# Designing a minibinder for the probable endonuclease LCL3

The target is the probable endonuclease LCL3 from leotiomyceta.

Target sequence: MRWPWSTNSERDSDDKKGSVPWTESLNATDWQHYTDPRTVVPTILLTSTILASVSVYRSYLRRIPAASYIRPKFFRKRSLFGRVTSVGDADNFHLFHTPGGRLTGWGWLPGRKQIPEKKALKNNTIHIRLAGIDAPEGAHFGKPAQPYSEEALLWLRNYILNRRVRAYIYKRDQYERVVATVWVRRFLFRKDVGKEMLKAGFATIYEAKYGAEFGSFENAYRKTEEVAKKKKLGMWAGKLKDYESPRDYKTRTAAINEQK

Starting binder: EEKFLTDEVEQIYKEDVEEFFEYLEENKDSGKSEEEILEEMAEMYDLNPLISQAFELMQKYPDASVDEIVDKYFSSFEKYRA

Predicted complex (target, then binder):
Amino acid sequence: MRWPWSTNSERDSDDKKGSVPWTESLNATDWQHYTDPRTVVPTILLTSTILASVSVYRSYLRRIPAASYIRPKFFRKRSLFGRVTSVGDADNFHLFHTPGGRLTGWGWLPGRKQIPEKKALKNNTIHIRLAGIDAPEGAHFGKPAQPYSEEALLWLRNYILNRRVRAYIYKRDQYERVVATVWVRRFLFRKDVGKEMLKAGFATIYEAKYGAEFGSFENAYRKTEEVAKKKKLGMWAGKLKDYESPRDYKTRTAAINEQK
Amino acid sequence: EEKFLTDEVEQIYKEDVEEFFEYLEENKDSGKSEEEILEEMAEMYDLNPLISQAFELMQKYPDASVDEIVDKYFSSFEKYRA
């Protein structure tokens, strides 16, 4: 049965009095009803708002689970905001991407924890490599640690672990890491993490055969390293003749392992 | 010398070591080797150098508490203590 309050024929039939044929009244009412600006304008506005909201969400607010999910067009154009969930080396870490931060519900809406349970982090973090710096190599299976590798690791963990950071991404490297300049807020100031490691004497300038990525910060990084060397900070406290760069260490240990 | 080692840094390490010992105990009857469990823990928490050293200290001092393991680990970094 139809709704007892249906007024379709009553609404359609109240157009005019007089000799107007009922079929013309019905036709005019039906077609004019569908083109009423009072109905069409709100519908278009709502539809346009929904489509714009979906577009914004897909473009800017969708969480990126891992480095392989970063669209190539984002490199050198976007920064990623999130929390540092792990630091296992002194020049890279894992980021849980939380786009929009607290403004979009991270940390207070249901299902939007800033630091999820550790089991849920597997394959759900972005592996970030600090641009422009290299750190003393830690102990790996079959390889001894470089001097100061643990100090550099502990320094970086103290500086960024469980903190919110912003990473301006440049490229993905061959190890599925995202090379980025990273900032963390310390008290009242935003600090460049790579620069602060150089300043403390726990990192050196990254050298690569075809050029390293620094963004726009190469000159500042090189100057900061020179100051740390003059002050004999961190790993520079010993004699410079005894220093071995992380790159040279990797090359030396790789050659030894191949001969075995 | 920069004084970056605080009680917070040590507390975080202690918590990680406690989680490792709990994970080891939870998996002791699973049929996994200690090396396999260590590798899983290190991958899960990205703590391989720190967990490996805690495990070595645990083997050397099997009756030591977590606090004693933490104290032994940080004794070599005393010059950085805030």

All structures and binding outcomes described here are computed predictions, not measurements.

## The surface around target K118, R157 and L154

In the starting binder, D16 forms salt bridges with target K118 and R157, and binder Y45 rests against the same lysine. Is D16Y/Y45E an upgrade for binding?

Result: No, it is a large predicted downgrade, with no reliable bound structure. Lost charge pairing is a plausible cause, though either mutation could be responsible.

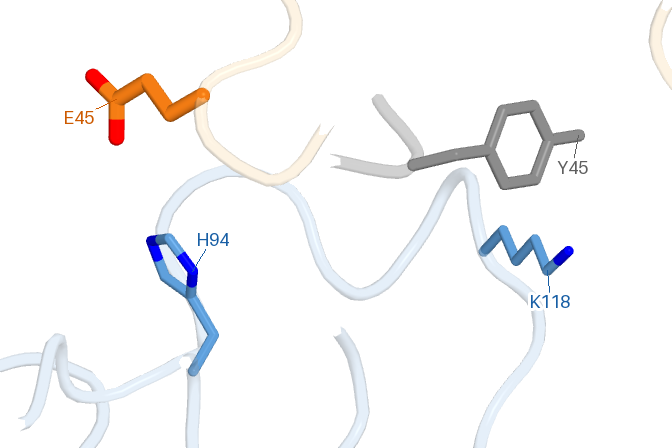
Y45E near target H94 and K118, with the old side chain gray, the new one orange and target residues blue. Each close-up shows one of several predicted models, with close polar atoms joined by dashes; only those that persist from model to model count as bonds in the text.

Consider Y80H, which replaces a helix 4 tyrosine lying against target E151 and F202. Does it raise, lower or preserve binding?

Result: It sharply lowers predicted binding and leaves the binder's placement uncertain. The smaller, more polar histidine may cover this patch poorly.

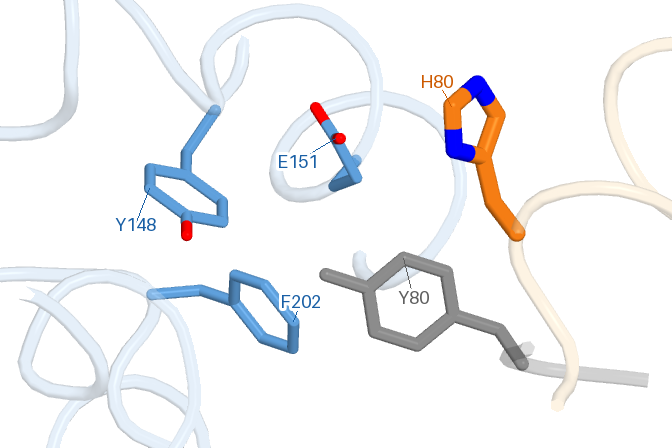
Y80H beside target Y148, E151 and F202.

Binder L47 grazes target R157, binder L50 meets target L153 and R157, and binder F74 meets target L154, while binder K79 has no consistent partner. Does L47I/L50E/F74Y/K79F represent an improvement in binding?

Result: No, a major regression is predicted, without a dependable complex. Putting charge at position 50, beside a target leucine, may be costly, but the four mutations cannot be separated.

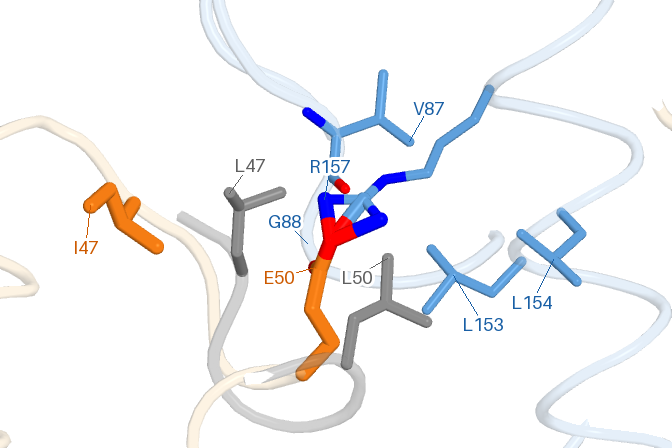
L50E and L47I with target V87, G88, L153, L154 and R157.

Binder D46, in a loop, hydrogen-bonds to target S86 and the G88 backbone and touches target H94. Binder D16, Y45 and L47 between them contact target K118 and R157. What does D16E/Y45A/D46E/L47F do to target engagement?

Result: Engagement is expected to be much weaker, and no clear binding mode emerges. Both glutamates preserve charge, so side-chain size or reach may matter somewhere in this group.

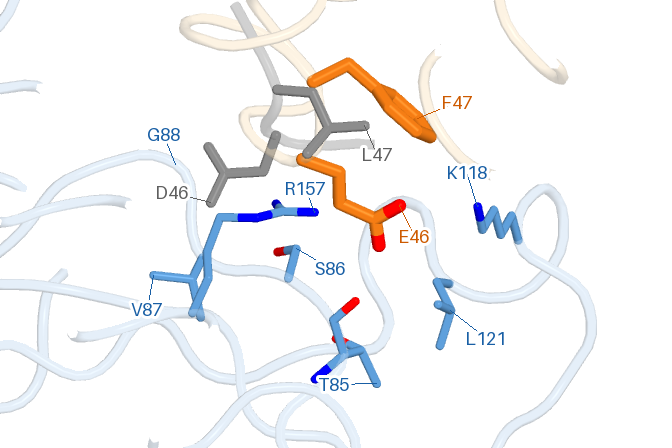
D46E and L47F near target S86, G88, K118 and R157.

On binder helix 4, F77 lies across target E150, E151 and L154. Is the binder worse after F77N than the current lead, which is still the starting design?

Result: Yes, it is predicted to bind far worse, with no settled position on the target. Small, polar asparagine probably cannot replace the ring's broad nonpolar surface.

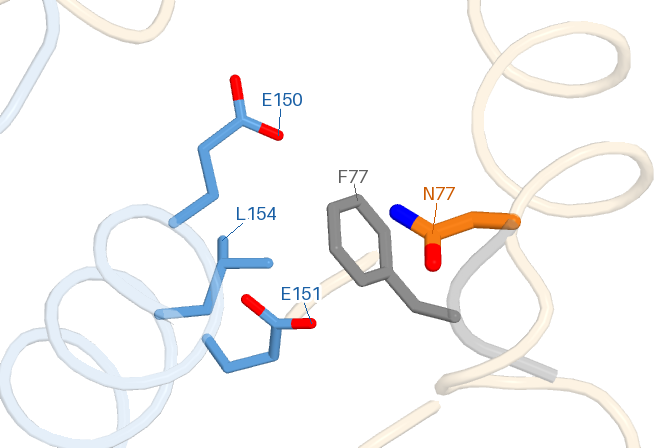
F77N facing target E150, E151 and L154.

## The binder's N-terminal region and D46 loop

Binder E2 hydrogen-bonds to target W155, and binder E19 forms a salt bridge with target K118. Is E2K/E19G an upgrade over the current lead?

Result: No, the prediction is a sideways move, and the variant is not kept. Neither new residue holds a contact, but binder E43 now pairs with target K122 and binder M44 meets target K119, perhaps compensating.

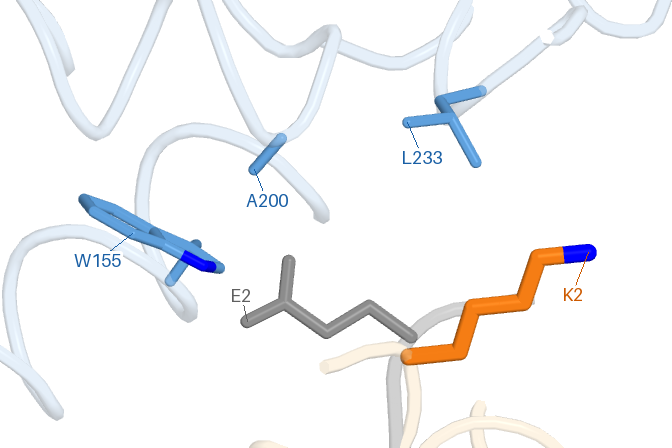
E2K near target W155, A200 and L233.

Consider T6S/E19G/D46E/Q59K. Binder T6 brushes target N158, binder E19 and D46 engage target K118 and the S86 region respectively, and binder Q59 has no stable contact. Does the variant raise, lower or preserve binding?

Result: It greatly lowers modelled binding, yielding no trustworthy complex. E19G is tolerated alongside E2K, so suspicion falls on D46E, whose extra length could disturb the loop's hydrogen bonds. No variant isolates it, however.

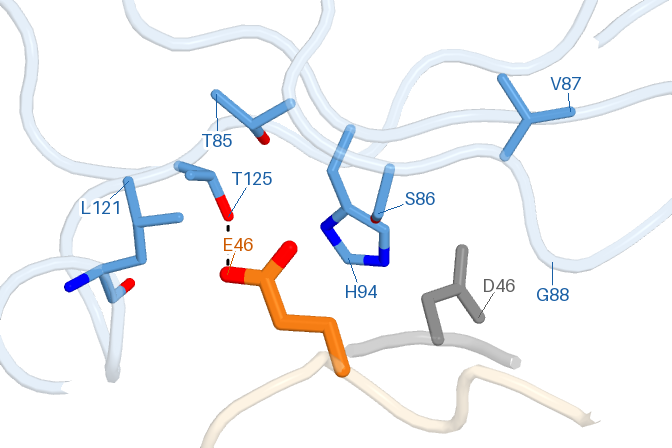
D46E among target S86, V87, G88 and H94.

Binder L5 sits against target L154. Does L5E improve binding?

Result: No, it is a severe predicted regression, with the bound arrangement unresolved. A carboxylate likely pays a high price for shedding water beside this leucine.

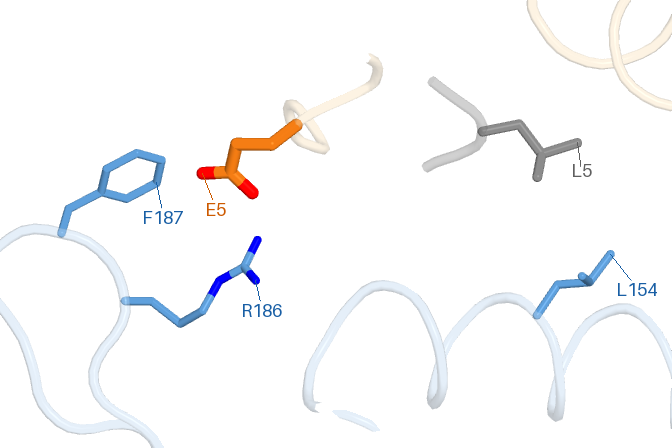
L5E with target L154, R186 and F187.

## Around target E150, L161 and F141

Binder S76, on helix 4, makes no lasting contact with the target. What is the consequence of S76K for engagement?

Result: Stronger engagement is predicted, and this variant becomes the current lead. Binder K76 forms a salt bridge with target E150, suggesting that lysine supplies the reach and charge serine lacks.

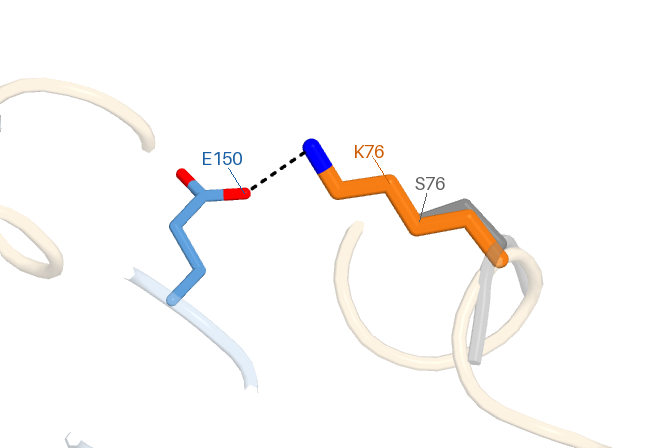
S76K and target E150.

Binder I12 touches target L161, binder L38 touches target F141, and binder P49 and L50 share target L153, with L50 also reaching target R157. Is the binder worse after I12Y/L38K/P49K/L50I?

Result: No, it is predicted to bind better, and all four mutations carry forward. Binder Y12 keeps target L161 and adds a hydrogen bond to target N162. Salt bridges join binder K49 to target D89 and binder E8 to target R163. These gains may outweigh the contacts lost with target F141 and L153, though no single mutation can take the credit.

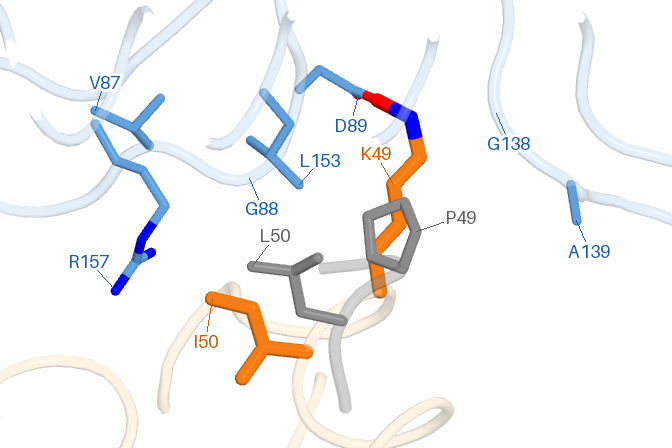
P49K and L50I near target D89, G138, L153 and R157.

Binder K38, on helix 2, now has no regular partner on the target. Is K38A an upgrade over the current lead?

Result: No, it is a steep computed downgrade, without a reliable placement. The contacts do not explain why.

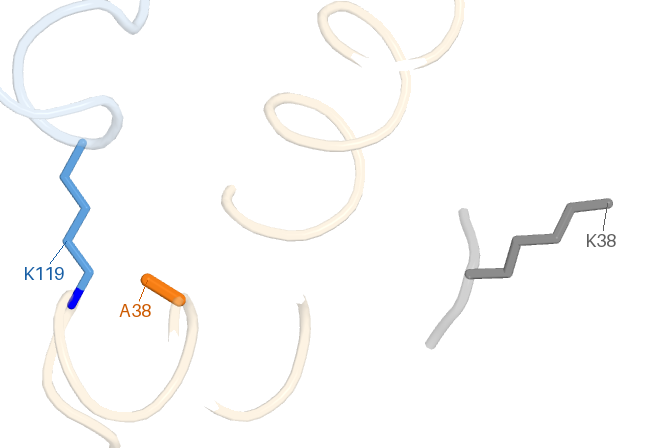
K38A with target K119.

## Target W155 and the loops bearing D89 and F141

Consider E2M, replacing a binder glutamate that leans on and hydrogen-bonds to target W155. Does it raise, lower or preserve binding?

Result: It raises predicted binding and joins the current lead. Binder M2 lightly contacts target A200, F202 and G234, and binder F4 gains target N158, while binder Y80 loses target F202. Methionine may suit this largely nonpolar patch better than a charged residue does.

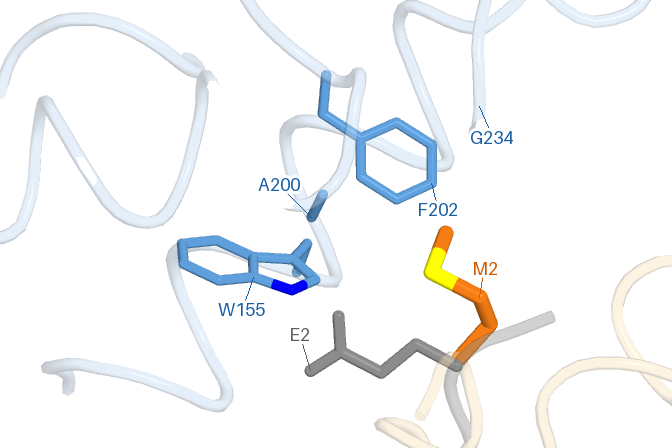
E2M near target W155, A200, F202 and G234.

Binder K38 still lacks a partner, while binder K49 pairs with target D89 and touches target G138. Does K38A/K49P represent an improvement?

Result: Yes, a large predicted improvement, making this the current lead. Binder E35, A38 and E39 all meet target F141, and binder N48 reaches target H140. The restored P49 keeps the G138 contact but gives up the salt bridge, and binder L5 leaves target L154.

Proline may stiffen the start of helix 3 so that a small residue at 38 can approach F141. K38A alone fares badly in a binder carrying K49 and E2, so its effect appears to depend on context.

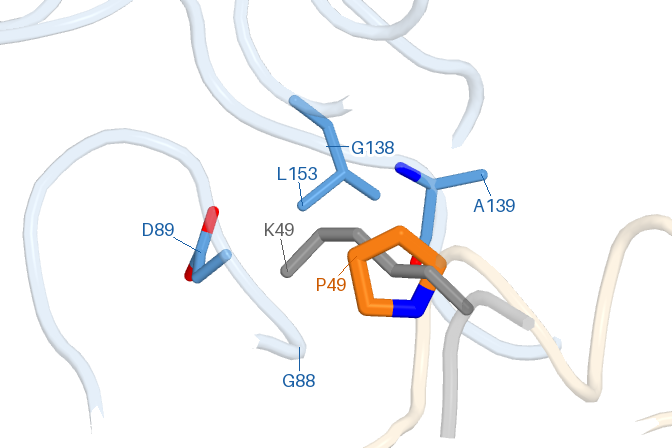
K49P among target G88, D89, G138, A139 and L153.

Binder E39 contacts target F141, binder Y45 skims target S86, binder D46 now hydrogen-bonds to target H94 and H127, and binder K76 pairs with target E150. How does E39D/Y45R/D46T/K76T affect engagement?

Result: Far weaker engagement is predicted, with no convincing complex, so the current lead stands. Threonine probably reproduces neither the aspartate's hydrogen bonds nor the lysine's salt bridge, although the other mutations may contribute.

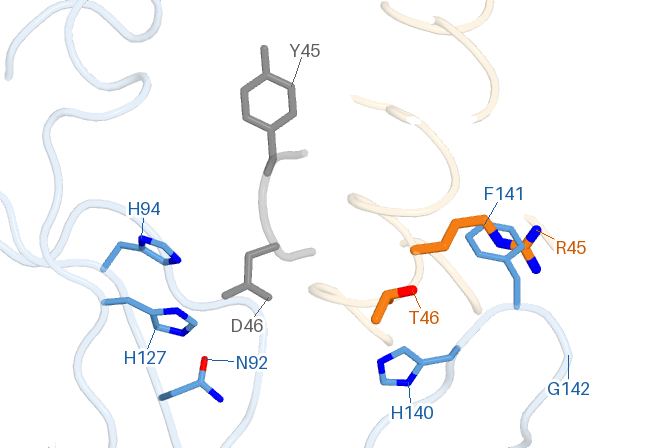
D46T and Y45R near target N92, H94, H127, H140 and F141.

## The interface as a whole

The best design carries E2M/I12Y/L38A/L50I/S76K and is predicted to bind far better than the start, with a confidently modelled interface.

Its sequence: EMKFLTDEVEQYYKEDVEEFFEYLEENKDSGKSEEEIAEEMAEMYDLNPIISQAFELMQKYPDASVDEIVDKYFSKFEKYRA

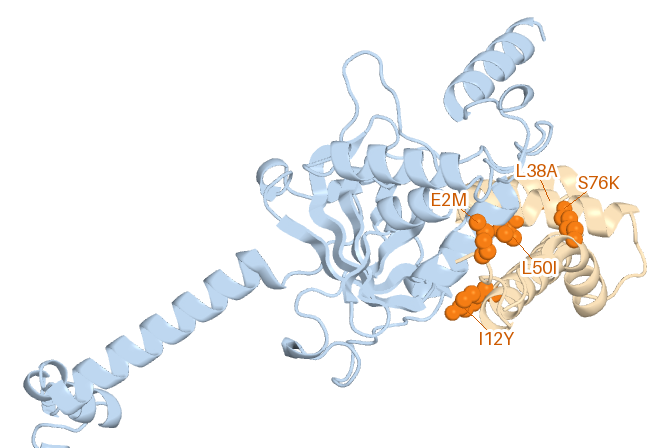
The final complex, with the target pale blue, the binder pale orange and side chains that differ from the start as orange spheres.

The predictions favor nonpolar cover for the target helix around E151 and L154, supplied by binder F4, V9, Y73, F74, F77 and Y80. They also favor methionine at binder position 2, near target F202, and alanine at binder position 38, against target F141, when accompanied by proline at 49.

Around these patches, the favored design uses matched polar partners. Binder K76, D16 and E8 pair with target E150, R157 and R163 respectively. Binder Y12 hydrogen-bonds to target N162, and binder D46 to target H94 and H127. Of these, only K76 is tested alone.

The predictions argue against an acid at binder position 5 and smaller polar residues at 77 or 80. They also suggest keeping binder D16 and D46 and avoiding charge at 50, though that evidence comes from combined mutations.